# A minibinder against dihydrolipoamide dehydrogenase

The target is a portion of dihydrolipoamide dehydrogenase, the flavoenzyme that reoxidizes lipoamide in the pyruvate dehydrogenase complex.

Target sequence: MKISIGFFRCVPSVIYTHPEVAWVGKTEEDLKAENVSYKIGSFPFMANSRAKTVNDSEGFVKILSDSETDKILGVHIIGPIAGEMIAEGVLAMEYGATAEDVARVCHAHPTMSEAFKEAAGSAAFGKPINF

Starting design, 79 residues: SHHLPNLRVVIKLRSDDGSYDDNKMSITIIVKYRSRERDGERNSRIVAQILWRLFGTMGEFQIFLFDLDTGELELFDPN

Structure prediction before any mutation:
Amino acid sequence: MKISIGFFRCVPSVIYTHPEVAWVGKTEEDLKAENVSYKIGSFPFMANSRAKTVNDSEGFVKILSDSETDKILGVHIIGPIAGEMIAEGVLAMEYGATAEDVARVCHAHPTMSEAFKEAAGSAAFGKPINF
Amino acid sequence: SHHLPNLRVVIKLRSDDGSYDDNKMSITIIVKYRSRERDGERNSRIVAQILWRLFGTMGEFQIFLFDLDTGELELFDPN
């Protein structure tokens, strides 16, 4: 019997301002310096039902994915509970998820995590229709 | 991971056509700090630099630093 121990290669950062800032992975500057072709998806919390209901809707989710493979390369969040939401990005990246993988996962309604799903769909399929 | 409870970030989004397409969106960020607080201005510039690196390519993007103690408003220069 063999037990594999995973390594955490995707270490998130969080700044607890109001709203919070959280990120993991590469920036666009990093990807440009590495000559990596990428796509961008984003979704504002202003368009998210749960964020509006709790009156805390400033900010957005931004997702970078590889143009050829659609693998998520970076996740940047400013907004309500960004420090909690970044864990979805960390998990997705550690398992090599594409933006499409995330966009196809059911996210409960209404939740702030739906903004993450919408940003992923924007990266994978183009812009969200429901702006 | 840093606790900066006295730093407030105000985000104003403006869309030319009602979409939040990166090429058609205007983002103004205001980082509010207090210069009378220890490291207040320094921390505001660190946060502004980070926000620029994370989001600075999204549409028309600008960051202001606002000192709540003096009322001074400064356009942040990332260079």

The site centers on a largely nonpolar strand surface around target V21, W23, F60, H76 and I78. It is bordered by target loops at Y16 to P19 and D56 to G59, and by the acidic target pair E28 and E29. The binder lays its N-terminal segment along target V14 to H18 and sets a helix against the strands.

Every structure and binding outcome here comes from computation, with nothing measured. Each step ranks a variant against the working design, the best so far. Residues belong to the binder unless marked as the target's.

## The first strand and its flanking loops

Step 1. The L7->Y + I11->E + R53->P variant is predicted to bind far more weakly than the starting design. Y7 adds contacts with target P19, V21 and I78, but E11 loses the isoleucine's packing on target E58 and I78. P53 gives up a salt bridge to target E29 and may distort the helix. The binder shifts, and H2 loses its backbone hydrogen bonds. Any of the mutations could contribute.

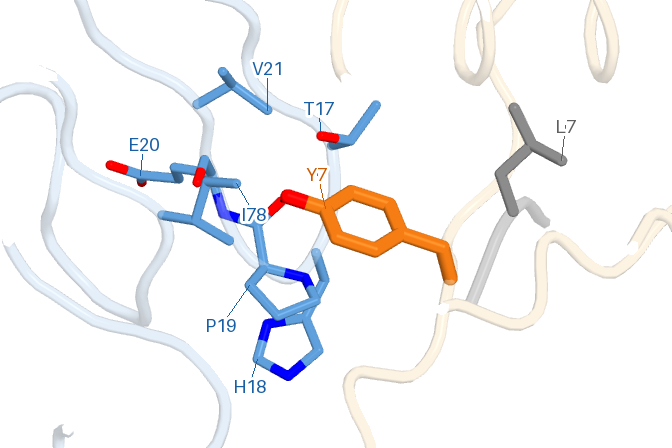
L7->Y near target T17, P19, V21 and I78, with the old binder laid onto the new pose, the old side chain gray, the new one orange and target residues blue. Dashes in these pictures mark polar contacts in a single prediction; the discussion ignores those that don't recur across predictions.

Step 2. Introduced into the working design, L7->H + D21->G + D22->Y produces no net change in predicted binding. H7 keeps the backbone bond to target H18 but stops packing against target T17. Y22 only grazes target S42, where aspartate makes a hydrogen bond, and position 21 has no lasting contact either way. The starting design stays.

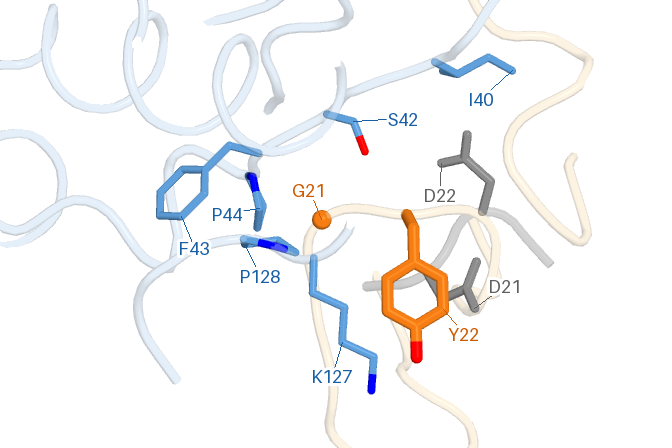
D22->Y + D21->G, with target I40, S42, F43 and P44.

Step 3. The computed binding call for H2->M + V9->I is a gain. M2 makes the same backbone bonds to target V14 and Y16 as histidine. I9 keeps its backbone bond to target H18 and now packs against target T17 and I78, so its extra carbon plausibly fills a gap, although neither mutation is tested alone. Both are carried forward.

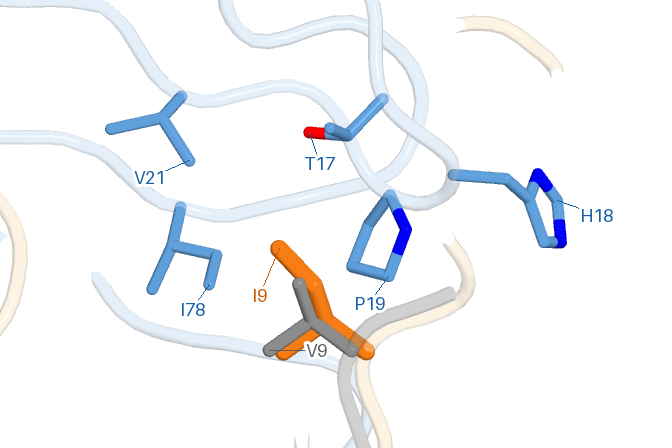
V9->I among target T17, H18, P19 and I78.

## The helix and the central strand surface

Step 4. Versus the working design, Y20->F + L54->Y is predicted to bind far worse. F20 still rests on target P44. Y54 retains the leucine's contacts, adds a hydrogen bond to target W23 and reaches target T27. The contacts do not explain the loss, though the ring may be too bulky here.

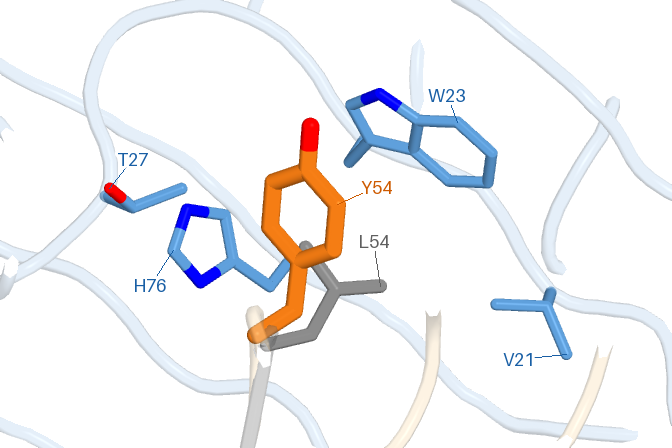
L54->Y beside target W23, T27 and H76.

Step 5. Introducing L13->F + L51->E is expected to lower binding sharply. In the working design, L13 lies against target F60 and L51 against target V21. The variant cannot be placed reliably, so its contacts are unknown. A carboxylate facing valine is a likely cost, and the larger ring at 13 may add crowding.

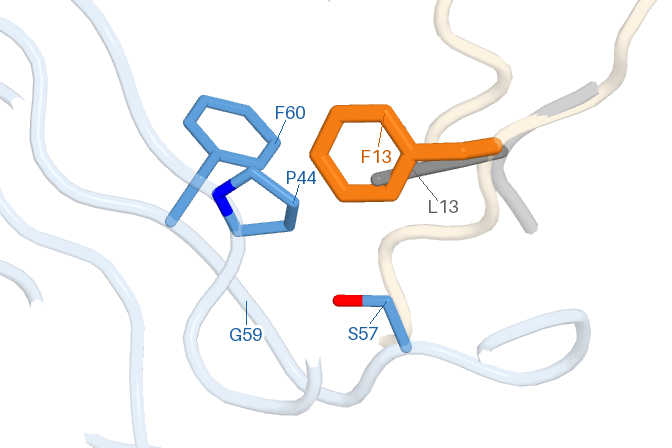
L13->F near target P44, S57 and F60, with the variant laid onto the earlier design's pose.

Step 6. The binder is altered by S1->V + M2->Y + L13->T, and its predicted grip loosens. V1 gains packing on target Y16, and Y2 on target I15. The shorter, more polar T13 leaves target F60 and only brushes target M46. Losing that nonpolar contact may outweigh the additions at the terminus.

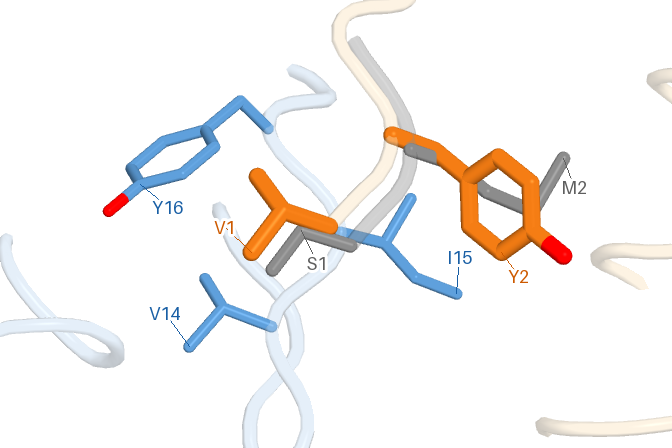
M2->Y + S1->V along target V14, I15 and Y16.

Step 7. The D22->L + L51->I variant is predicted to bind more strongly than the working design. D22 makes only glancing contact with target I40, whereas L22 settles against target S42, F43, P44 and F60, a mostly nonpolar patch that should suit leucine better than a charge. I51 keeps the contact with target V21. Elsewhere, I9 reaches target P19 and Y20 reaches target A47. The gain belongs to the pair, and both are kept.

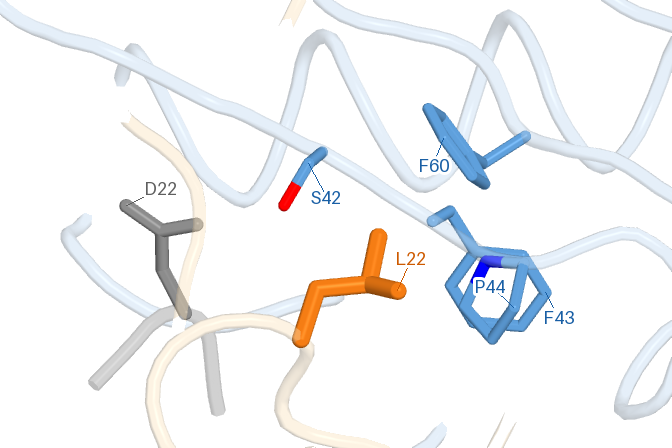
D22->L against target S42, F43, P44 and F60, with the old binder laid onto the new pose.

## The loops around the site

Step 8. Introduced into the working design, H3->F + T57->I produces a loss in modelled binding. F3 lies on target Y16 as histidine does. I57 touches target E28 and K32 but has no hydroxyl to preserve threonine's hydrogen bond to that glutamate. L22 also slips off target F43 and P44, and either loss could matter.

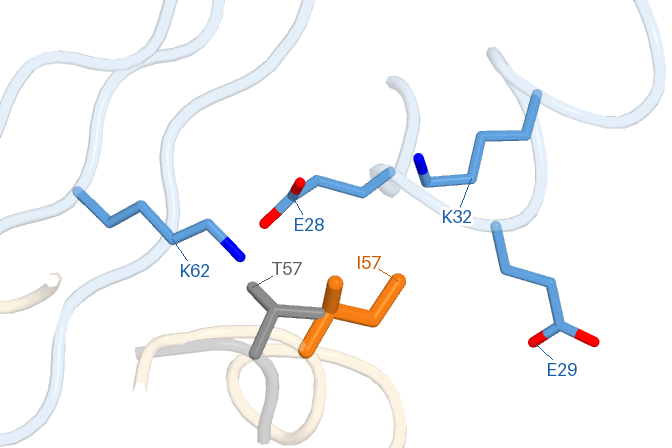
T57->I near target E28, K32 and K62.

Step 9. The computed call for R8->Y + M58->L + L68->K is a gain in binding. The mutated residues offer little explanation: Y8 still packs against target H18, L58 still covers target F60 and K62, and position 68 stays out of contact. The benefit may be indirect, since P5 gains a backbone bond to target H18 and I11 gains packing and a backbone bond with target S57, though I9 leaves target P19. All three mutations enter the working design.

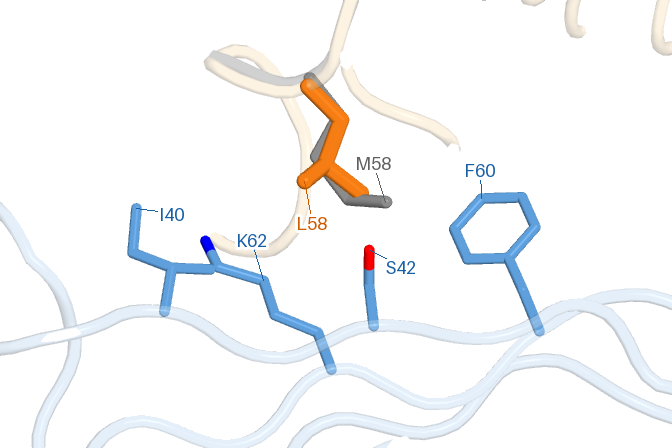
M58->L beside target I40, F60 and K62.

Step 10. Versus the working design, S1->Q + I11->E + I51->V is expected to bind much worse. E11 bonds to the backbone of target G59 but abandons target S57 and I78. The smaller V51 scarcely reaches target V21, and Q1 holds no contact. As with E11 in step 1, the binder shifts and position 2 loses its backbone bonds, suggesting that a charge fits poorly at 11.

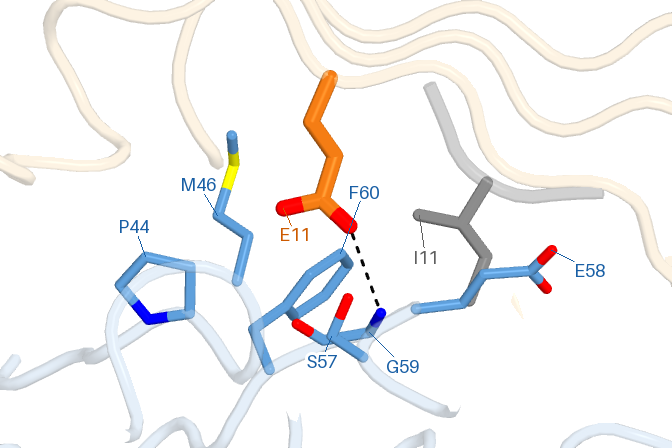
I11->E near target M46, S57, G59 and F60, with the old binder laid onto the new pose.

Step 11. Introducing Y8->R + R14->E + T57->S is predicted to leave binding intact. R8 packs against target H18, and position 14 trades a faint touch on target V54 for one on target K52. S57 loses packing but keeps the hydrogen bond to target E28. Read with step 8, this suggests that threonine's hydroxyl matters more than its methyl. The working design is unchanged.

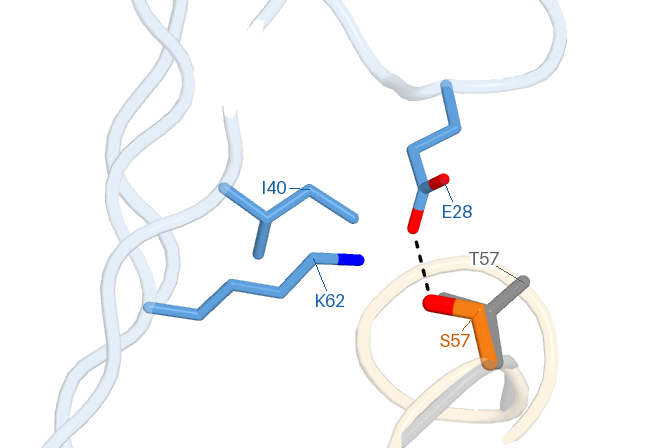
T57->S with target E28, I40 and K62.

Step 12. With Y8->K + G18->D + Y20->F, the binder's modelled grip stays as it is. K8 also lies against target H18, and D18 has no steady partner. F20 keeps the tyrosine's packing on target F43, A47 and F131 and adds target P44, so the hydroxyl appears dispensable. That points toward Y54 as the liability in step 4. None of these mutations is kept.

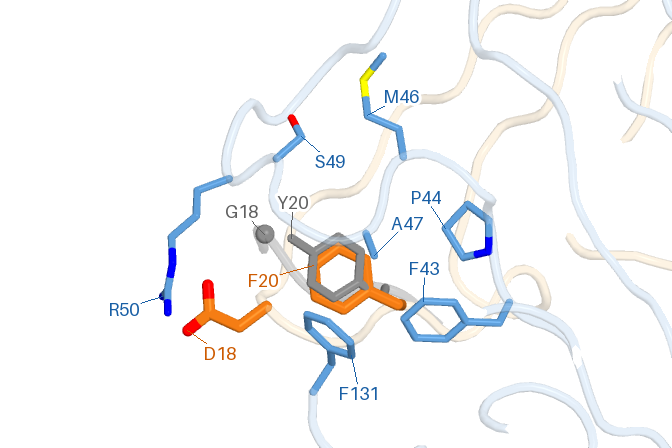
Y20->F + G18->D near target F43, P44, A47 and F131.

## The surface around target F60 and I78

Step 13. The L22->S + F55->E variant is expected to show far weaker binding than the working design. F55 spans target F60, K62, H76, I77 and I78, while E55 merely skims target E29 and K62. S22 retains only a trace of contact with target S42. The binder shifts, probably because both nonpolar patches lose their partners at once.

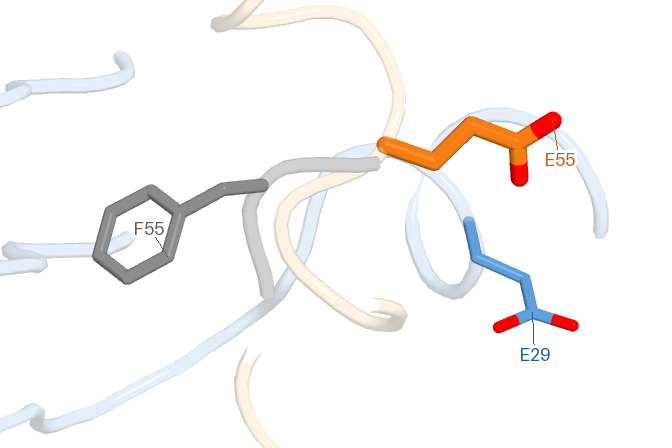
F55->E and target E29, with the old binder laid onto the new pose.

Step 14. Introduced into the working design, L54->Y + F55->Y produces a large loss in predicted binding. Y54 again adds target T27. Y55 keeps most of the phenylalanine's packing and hydrogen bonds to the backbone of target A22 and I77. However, I11 separates from target S57 and Y20 from target F131, so the extra bulk may disturb the wider fit. With Y54 present, the effect of Y55 itself remains open.

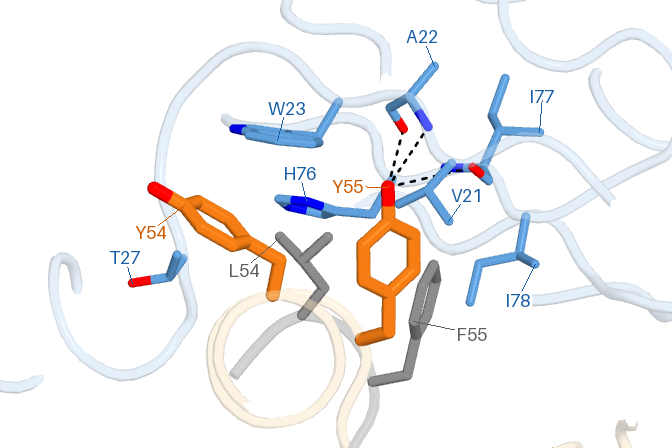
F55->Y + L54->Y among target A22, W23, T27, H76 and I77.

Step 15. The computed binding call for I11->L + L22->V + I27->M is a heavy loss. L11 still reaches target I78 but leaves target S57 and F60. V22 drops target F43, while M27 stays on target F60. P5 and L7 also lose their backbone bonds to target H18. Every new side chain is nonpolar, so shape seems to matter as well as hydrophobicity.

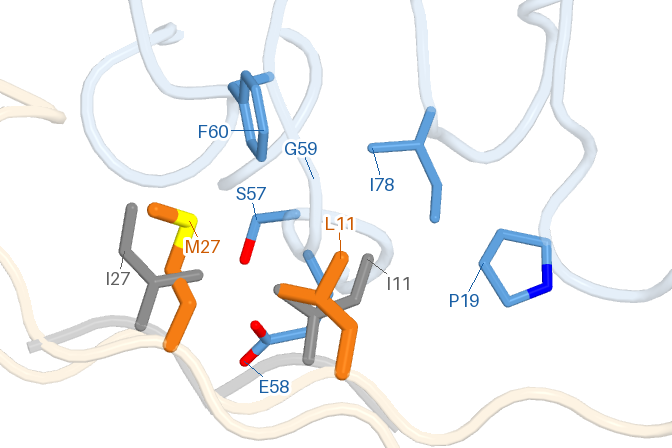
I11->L + I27->M near target S57, E58, G59, F60 and I78.

Step 16. Versus the working design, H3->F + I11->N is predicted to bind worse. F3 comes away from target Y16, and N11 exchanges target S57, F60 and I78 for target M46. The binder moves, breaking the backbone bonds of M2 and L4. The resemblance to the E11 variants suggests that even an uncharged polar group is unwelcome at 11, though F3 may share the cost.

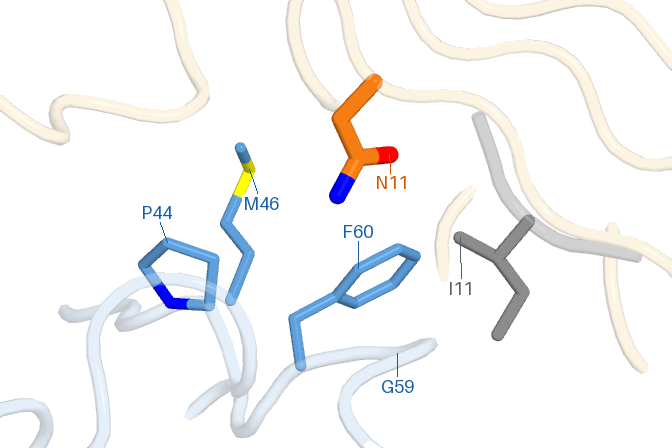
I11->N near target M46, G59 and F60, with the old binder laid onto the new pose.

Step 17. Introducing Y20->F + F55->D is expected to lower binding greatly. No dependable bound arrangement emerges, so new contacts cannot be read. Because F20 is tolerated in step 12, suspicion falls on D55, a short, charged replacement for the ring that covers target F60, H76 and I78.

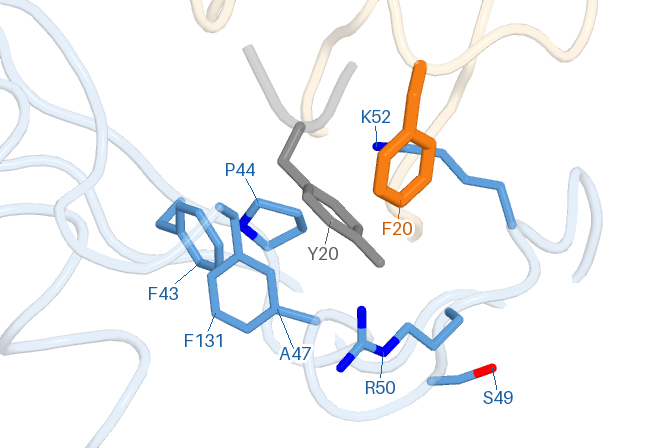
Y20->F near target F43, P44, A47 and F131, with the variant laid onto the earlier design's pose.

## The whole interface

The best design is the one from step 9, carrying H2->M + R8->Y + V9->I + D22->L + L51->I + M58->L + L68->K. It is predicted to bind far better than the start, and its interface is modelled with confidence.

Final sequence: SMHLPNLYIVIKLRSDDGSYDLNKMSITIIVKYRSRERDGERNSRIVAQIIWRLFGTLGEFQIFLFDKDTGELELFDPN

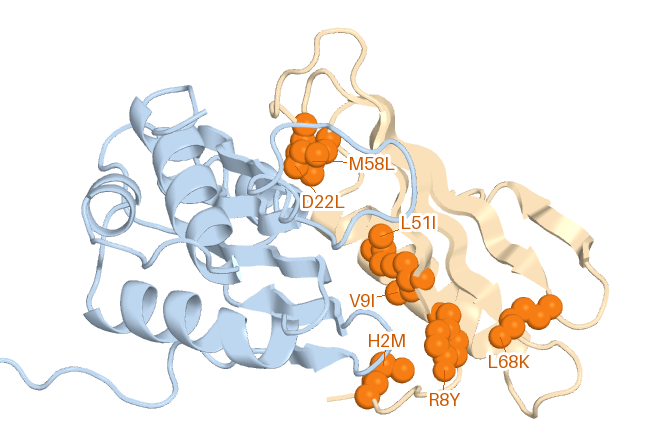
The final complex, with the target pale blue, the binder pale orange and side chains that differ from the start as orange spheres.

The predictions favor a binder that pairs its backbone with target V14, Y16 and H18 through positions 2, 4, 7 and 9, and covers the central strands with closely fitting nonpolar side chains. That means isoleucine at 9 and 11 against target I78, leucine at 13 and 22 around target F60, and a helix presenting isoleucine or leucine at 51, leucine at 54 and phenylalanine at 55. At the rim, they favor keeping an aromatic ring at 20, a hydroxyl at 57 for target E28, and R53 opposite target E29. Position 8 accepts tyrosine, arginine or lysine.

Because the mutations come in groups, these preferences are inferences. The predictions weigh against polar or charged residues at 11, 13 and 51, acids at 55, tyrosine at 54, and even conservative swaps that pull the binder's backbone away from target V14 to H18.